Biochemist: The target is a nuclease from Siphonobacter: MAARLASNLLIENLKQEVNGLLYTSESDAPFEVNALPEWQEETPPEAEALRTLLGLEADVPVKIQKIESFFRPLLKTYDWFGEEENQTVERYQQLKSFVATQLTKPQVYRVGEVEIDIYIVGQSVDGPWVSLKTKATETE

The starting antibody Fv is: VH: QVQLVQSGAEVKKPGASVKVSCKASGYTFTNYSIVWVRQAPGQGLEWMGDLYPKSGNTFYSENFKGRVTMTRDTSTSTVYMELSSLRSEDTAVYYCARNDLLIDGFSHWGQGTLVTVSS VL: DIQMTQSPSSLSASVGDRVTITCQASQDIDDAVSWYQQKPGKAPKLLIYYADELEDGVPSRFSGSGSGQDYTLTISSLQPEDFATYYCLQYLIQSATFGQGTKLEIK

Predicted starting complex, target first:
């Protein structure tokens, strides 16, 4: 059984997995990787705890999403895809695999409306929590 | 063409161990996880765990944790499942399957390996 | 851990019938369900993934629907080759659970 990465190596490797990768919605945004040292529980934060952790106003919407649902549209291919688009799908497949094997209790948070901050939060094997953040623009 | 070819049937005594192999071909081995699923005679399907070949990381069903070990050899594109401390209840057909991470579904299956545990 | 309750456990039907099989998850699984067909002595075959997406090569008479905790496999006009056992599966990262199965028999 291969060992999971401790938090310092995990963050370094996660940054490499997302380097140059853009999350595409109505806008394009890069990913940011951060430690979450203020969260020291053994379960992912509930919405209210996340608001406190991020210093958000009480009226900011926070929606919890499954990891699989976050990745589903990013992994879809279309007939018009060329090499660049297919390479991006492969990058997302690798990122999903990394999250699935290196983080425990991973969870996605969608913060706000129209201009949405998206956080993927999970626990490293040695205890610290990490976040992977990007942004989406979604109009109705 | 994607293929998963498993090792042959086994007969074991209670208390022994069994190691089943699953050789993959026709795709990039490290891009897909491999799951193990068993089916006792006349019964339903039971997920045992999965292995991610790139990292070697595994996740086991609580029903088998402590008795199951999954490993891989990337040079031969082969996954192994070892079940220890066998009991008569472990008599089953053992399948490997490819989990397609693009669809979160078990898209291709091995032919199955019958393991019979009898005294 | 998530429980998947599949019903009915067995079903008798005639060629041409519309057949419906259901699965209920113990919690919201956000369409993370797939459906499998298994014939005696054979490995299972994937039919539907992500609740309603048809796998390549699967006849269009098979369809999936549902959301949240409740999911359905439908066969719109049963054919002789459709008599088999059907399973739902929830797969969320790091865990998976099959339903108990539904044996579909000729009436």
């Amino acid at each position: 059984m291969a060992a999971r990465l401790a938090s310092n190596l995990l963050i370094e490797n996660l940054k490499q997995e997302v380097n140059g990768l853009l999350y595409t919605s109505e806008s394009d945004a890069p990913f940011e990787v951060n430690a979450l040292p203020e969260w020291q529980e053994e379960t992912p934060p509930e919405a209210e705890a996340l608001r406190t952790l991020l210093g958000l106003e009480a009226d900011v919407p926070v929606k919890i999403q499954k990891i699989e649902s976050f990745f589903r549209p990013l992994l879809k291919t279309y007939d018009w895809f060329g090499e660049e688009e297919n390479q991006t799908v492969e990058r997302y497949q690798q990122l999903k695999s990394f999250v699935a094997t290196q983080l425990t209790k991973p969870q996605v948070y969608r913060v706000g409306e129209v201009e949405i901050d998206i956080y993927i939060v999970g626990q490293s094997v040695d205890g610290p929590w990490v976040s992977l953040k990007t942004k989406a623009t979604e109009t109705e | 063409q994607v293929q998963l070819v498993q090792s042959g049937a086994e007969v074991k005594k209670p208390g022994a161990s069994v190691k089943v192999s699953c050789k993959a071909s026709g795709y990039t081995f490290t891009n897909y996880s491999i799951v193990w699923v068993r089916q006792a005679p006349g019964q339903g399907l039971e997920w045992m765990g999965d292995l991610y070949p790139k990292s070697g990381n595994t996740f086991y069903s609580e029903n088998f944790k402590g008795r199951v070990t999954m490993t891989r050899d990337t040079s031969t594109s082969t996954v192994y499942m070892e079940l220890s401390s066998l009991r008569s209840e472990d008599t089953a057909v053992y399948y490997c399957a490819r989990n397609d991470l693009l669809i979160d579904g078990f898209s291709h299956w091995g032919q199955g390996t019958l393991v019979t545990v009898s005294s | 851990d998530i429980q998947m309750t599949q019903s009915p456990s067995s079903l008798s039907a005639s060629v041409g019938d519309r057949v419906t099989i259901t699965c209920q998850a113990s919690q919201d699984i956000d369409d993370a369900v797939s459906w499998y067909q298994q014939k005696p002595g054979k490995a299972p075959k994937l039919l539907i993934y992500y609740a309603d997406e048809l796998e390549d090569g699967v006849p269009s008479r098979f369809s999936g629907s549902g959301s949240g905790q409740d999911y359905t496999l439908t066969i719109s006009s049963l054919q002789p080759e459709d008599f088999a056992t059907y399973y739902c599966l929830q797969y969320l990262i790091q865990s998976a659970t099959f339903g108990q199965g539904t044996k579909l028999e000729i009436k």

Structural biologist: Every structure and every verdict on binding here comes from prediction, not measurement.

Biochemist: With residues numbered sequentially along each chain, H: for heavy and L: for light, what does L:D30L do?

Structural biologist: It is computed to be strongly unfavorable. In CDR-L1, L:D30 hydrogen-bonds to target S69, which a leucine side chain cannot do. The variant has no reliable pose, so blaming that lost bond is an inference. The starting design remains the current lead.

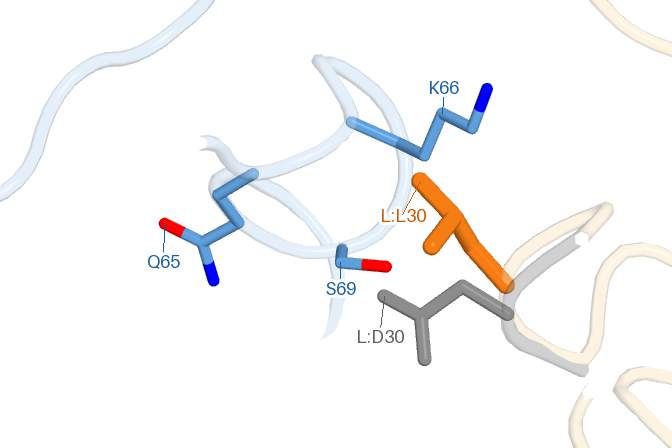
L:D30L overlaid on the earlier pose near target Q65, K66 and S69, with the old side chain gray, the new orange and the target blue. The close-ups each come from a single predicted structure, whose polar contacts are dashed; the text follows the consensus of the predictions, so the two can differ.

Biochemist: What about H:L101T in CDR-H3?

Structural biologist: That substitution is computed to be unfavorable and is dropped. The leucine rests against target S97 while its backbone hydrogen-bonds to K96. Threonine, polar and branched near the backbone, may fit poorly here, but there is no trustworthy pose to check.

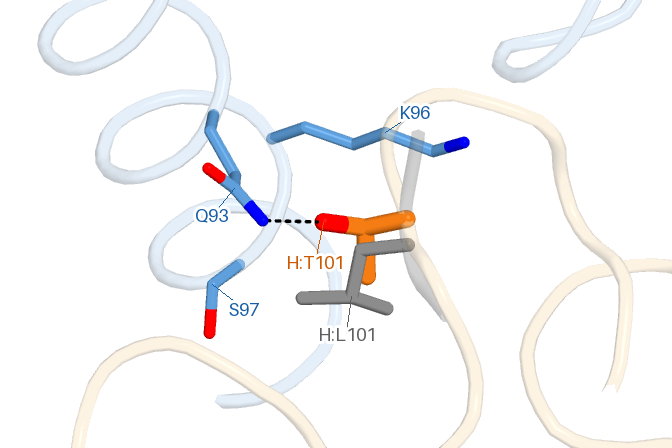
H:L101T with target Q93, K96 and S97.

Biochemist: And H:N31D/H:N57Q?

Structural biologist: The pair is computed to be favorable and becomes the current lead. In CDR-H1, H:N31 only grazes target Q93, whereas H:D31 bonds to it through its backbone, despite bringing negative charge near E90. In CDR-H2, H:N57 bonds to the target's T101 backbone; the longer glutamine reaches R4 instead, still leaning on T101. Neither substitution can be credited alone.

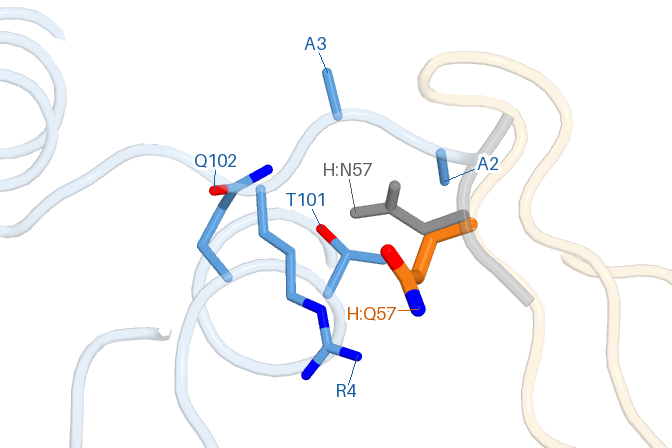
H:N57Q with target A2, A3, R4, T101 and Q102.

Biochemist: How does H:L102R fare?

Structural biologist: It too is computed to be favorable, and joins the current lead. This CDR-H3 leucine lies against target L75 and Q93; arginine keeps only L75. Its long stem can supply nonpolar contact while its charged tip stays solvated, but the contacts don't explain the gain.

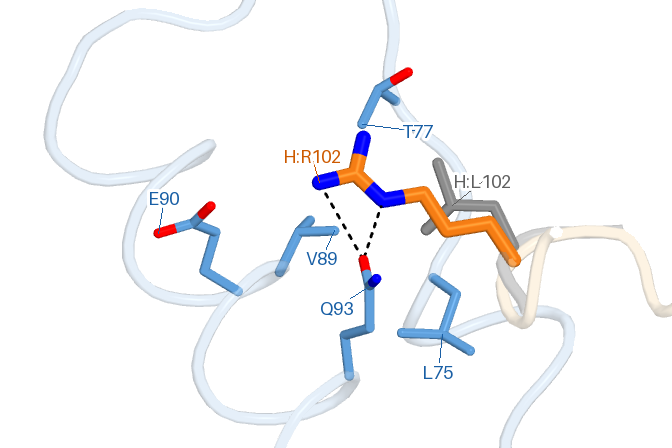
H:L102R with target L75, T77, V89, E90 and Q93.

Biochemist: What happens with H:D31S/H:Q57N/H:R102Y/H:D104E?

Structural biologist: This step is computed to be strongly unfavorable, so the current lead stays. H:S31 loses the backbone bond to target Q93, while H:N57 touches A2 and bonds to T101. H:Y102 still meets L75, and H:E104 preserves the contact with E68 and salt bridge to K96. With so much retained, no culprit stands out.

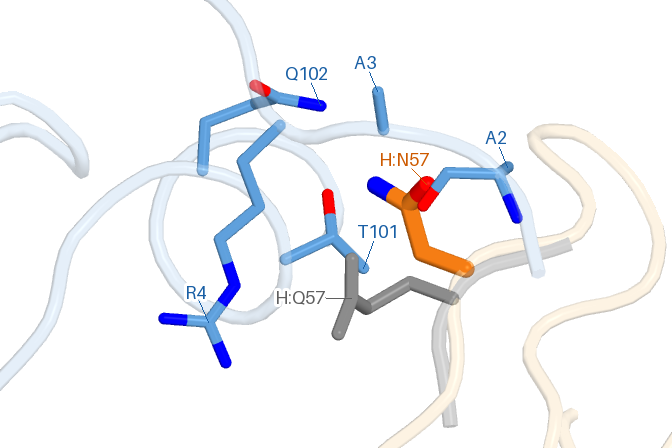
H:Q57N with target A2, A3, R4, T101 and Q102.

Biochemist: And L:Y50E/L:L92P?

Structural biologist: Together they are computed to be highly unfavorable and are discarded. In the current lead, L:Y50 of CDR-L2 lies against target R72, and L:L92 of CDR-L3 against K66 and E68. Glutamate gives up the aromatic surface and proline constrains the loop. Either could matter, but no dependable pose emerges.

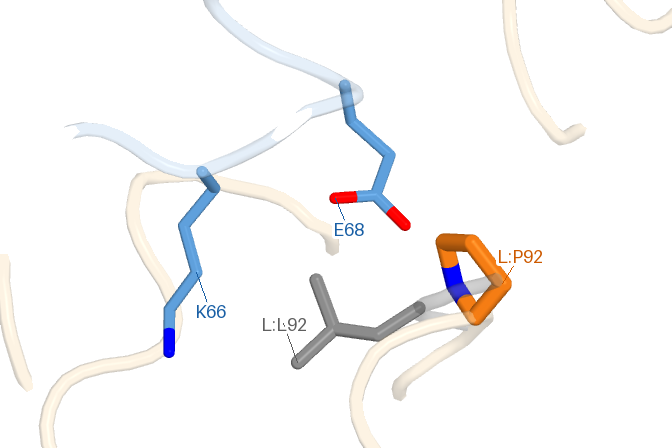
L:L92P overlaid on the earlier pose with target K66 and E68.

Biochemist: What does H:R102F/L:I93V give?

Structural biologist: A result computed to be very unfavorable, leaving the current lead in place. The pose shifts, and H:F102 meets target A100 rather than L75. L:I93 nestles among I67, E68, K96 and A100, with a backbone bond to E68; valine merely brushes I64 and Q107. The shorter side chain may underfill that site, though the phenylalanine could equally be responsible.

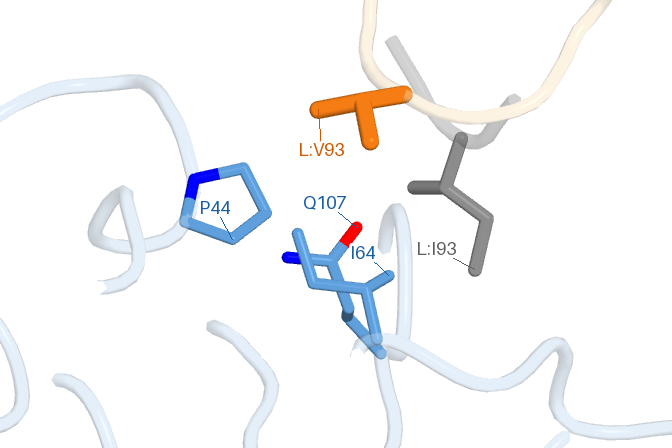
L:I93V with target P44, I64 and Q107, the old binder overlaid on the new pose.

Biochemist: And L:L92Y by itself?

Structural biologist: It is computed to be strongly unfavorable and is not kept. Tyrosine retains leucine's contact with target K66 but loses E68. Elsewhere, H:D104 sits close to the like-charged E68, H:D31 loses its bond to Q93, and L:I93 leaves K96. The bulky ring seems to unsettle the wider interface.

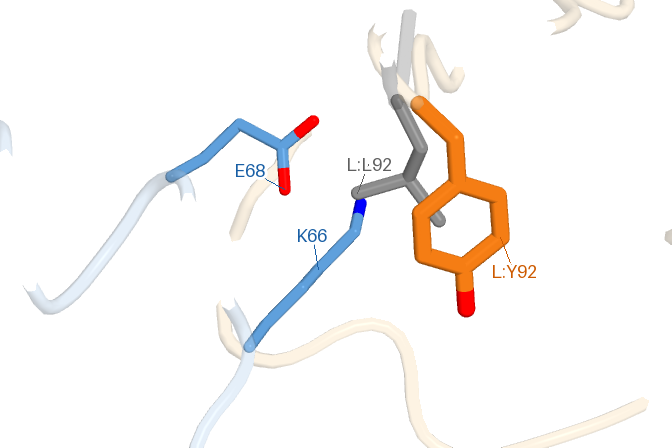
L:L92Y with target K66 and E68.

Biochemist: What about H:R102P?

Structural biologist: Proline there is computed to be strongly unfavorable, so arginine stays. The contact with target L75 gives way to a glancing touch on P106, and a salt bridge gained between L:D52 and R72 does not compensate. Proline probably lacks the reach, or bends CDR-H3 awkwardly.

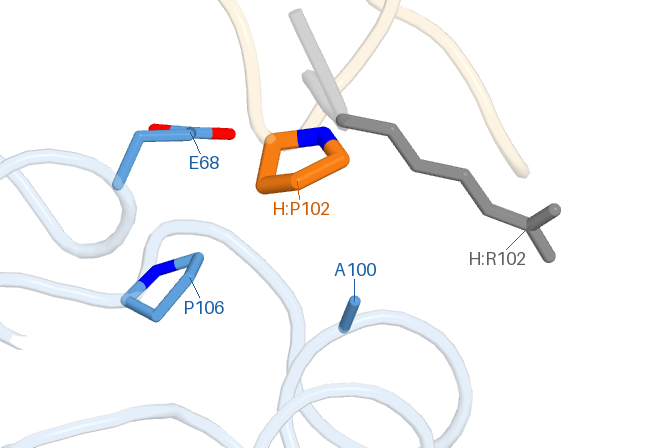
H:R102P with target E68, A100 and P106, the old binder overlaid on the new pose.

Biochemist: How about H:D31S/H:Q57N/H:L101P/L:Q94N?

Structural biologist: This combination is computed to be favorable and becomes the current lead. H:S31 replaces the like-charge encounter with target E90 by a hydrogen bond, keeping the backbone bond to Q93. H:N57 stays against T101 and adds bonds to Q102 and the A2 backbone. H:P101 rests on Q93 instead of S97, retains its backbone bond to K96, and may stiffen the loop. L:N94 keeps the bond to the A100 backbone but loses L103, and L:I93 slips off K96.

Relieving repulsion plausibly helps, but H:D31S/H:Q57N also appears in an unfavorable step, so the credit belongs to the whole set.

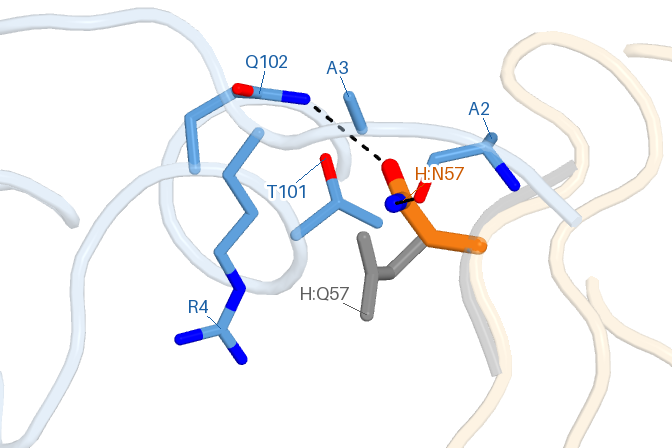
H:Q57N with target A2, A3, R4, T101 and Q102.

Biochemist: And H:S55D/H:N57S/H:F59L/L:I29M?

Structural biologist: That step is computed to be highly unfavorable and is set aside. The binder sits differently, and none of the substituted residues holds a lasting target contact. H:S55 and L:I29 are marginal beforehand, but H:N57 loses its hydrogen bonds and H:F59 its packing on target R4 and T101. Shrinking those side chains may loosen CDR-H2, though neither change is isolated.

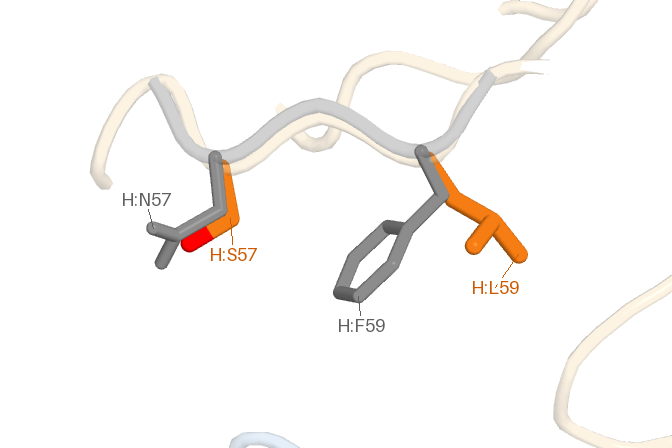
H:N57S/H:F59L, the old binder overlaid on the new pose, with no target residue near enough to draw.

Biochemist: What comes of L:D30T/L:L92V?

Structural biologist: The pair is computed to be unfavorable; the current lead stands. L:D30 lies against target K66 and bonds to S69 and, through its backbone, R72. Threonine only skims K66. Valine, shorter than L:L92, loses K66 and scarcely reaches E68. Aspartate's charge may suit these basic neighbors, consistent with the L:D30L result.

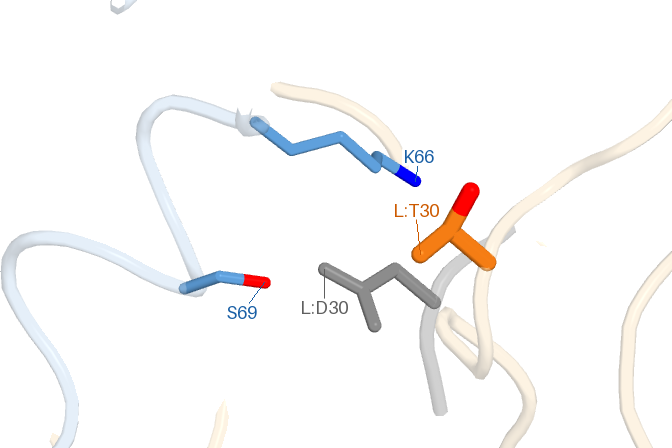
L:D30T with target K66 and S69.

Biochemist: And H:Y32M/H:N57Q/L:D31S/L:Y50F?

Structural biologist: These are computed to be unfavorable and are not carried forward. H:M32 and L:S31 remain peripheral to target Q93 and R72, respectively, and L:F50 packs against R72 as tyrosine does. H:Q57 exchanges the bonds to A2 and Q102 for bonds to T101. That might cost something, but glutamine here also features in a favorable step, so the cause is unclear.

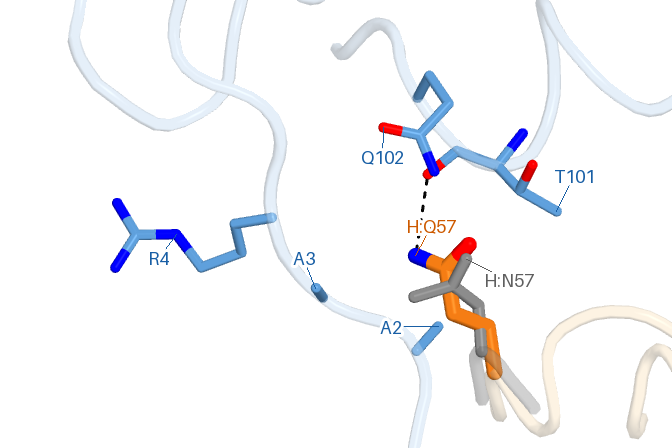
H:N57Q with target A2, A3, R4, T101 and Q102.

Biochemist: What does H:Y52F do?

Structural biologist: Removing that CDR-H2 hydroxyl is computed to be unfavorable, so tyrosine stays. Both rings sit against target A100 and T101, leaving the loss unexplained by contacts.

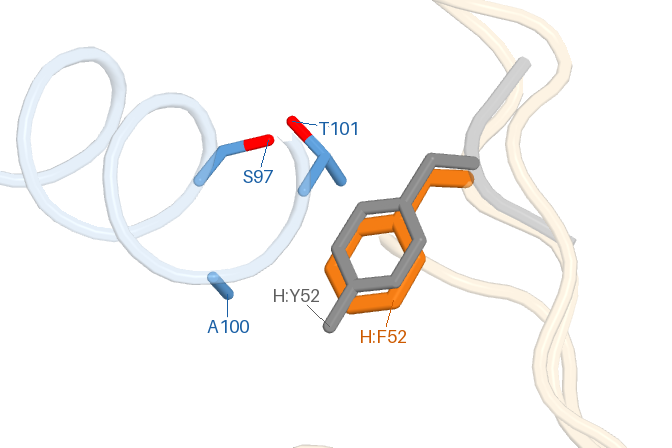
H:Y52F with target S97, A100 and T101.

Biochemist: Which design comes out best overall?

Structural biologist: The one carrying H:N31S/H:L101P/H:L102R/L:Q94N relative to the start, with H:N57 restored. It is computed to be much more favorable than the starting design, with a confidently predicted interface.

Its sequence is: VH: QVQLVQSGAEVKKPGASVKVSCKASGYTFTSYSIVWVRQAPGQGLEWMGDLYPKSGNTFYSENFKGRVTMTRDTSTSTVYMELSSLRSEDTAVYYCARNDPRIDGFSHWGQGTLVTVSS VL: DIQMTQSPSSLSASVGDRVTITCQASQDIDDAVSWYQQKPGKAPKLLIYYADELEDGVPSRFSGSGSGQDYTLTISSLQPEDFATYYCLQYLINSATFGQGTKLEIK

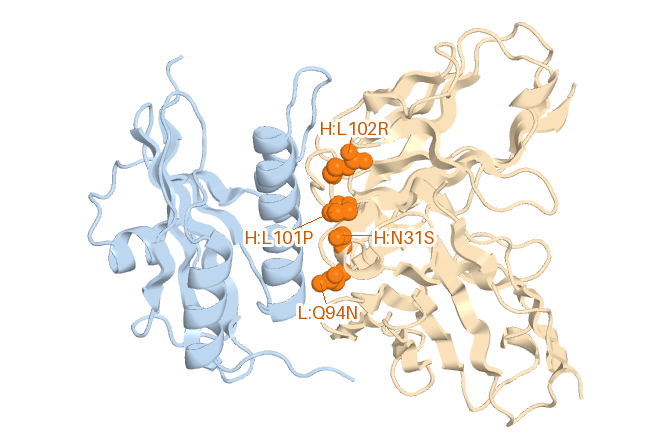
The final complex, target pale blue and binder pale orange, with side chains that differ from the start as orange spheres.

Biochemist: So what does this target want from a binder?

Structural biologist: Along target K66 to R72, the predictions favor aspartate at L:30 for hydrogen bonding and leucine at L:92 for packing. L:I93 and the ring of L:Y50 also pack there, though neither is varied alone. CDR-H3 supplies an acid, H:D104, for target K96, and arginine at H:102 against L75. Around target A100 and T101, the predictions favor tyrosine at H:52, supported by the aromatic H:F59. Small polar H:S31, H:N57 and L:N94, with rigid H:P101, are favored as a set.

They argue against leucine at L:30, tyrosine at L:92, threonine at H:101, proline at H:102 and phenylalanine at H:52. Shortening the side chains at H:57, H:59, L:92 or L:93 also looks risky, although that evidence comes only from combined substitutions.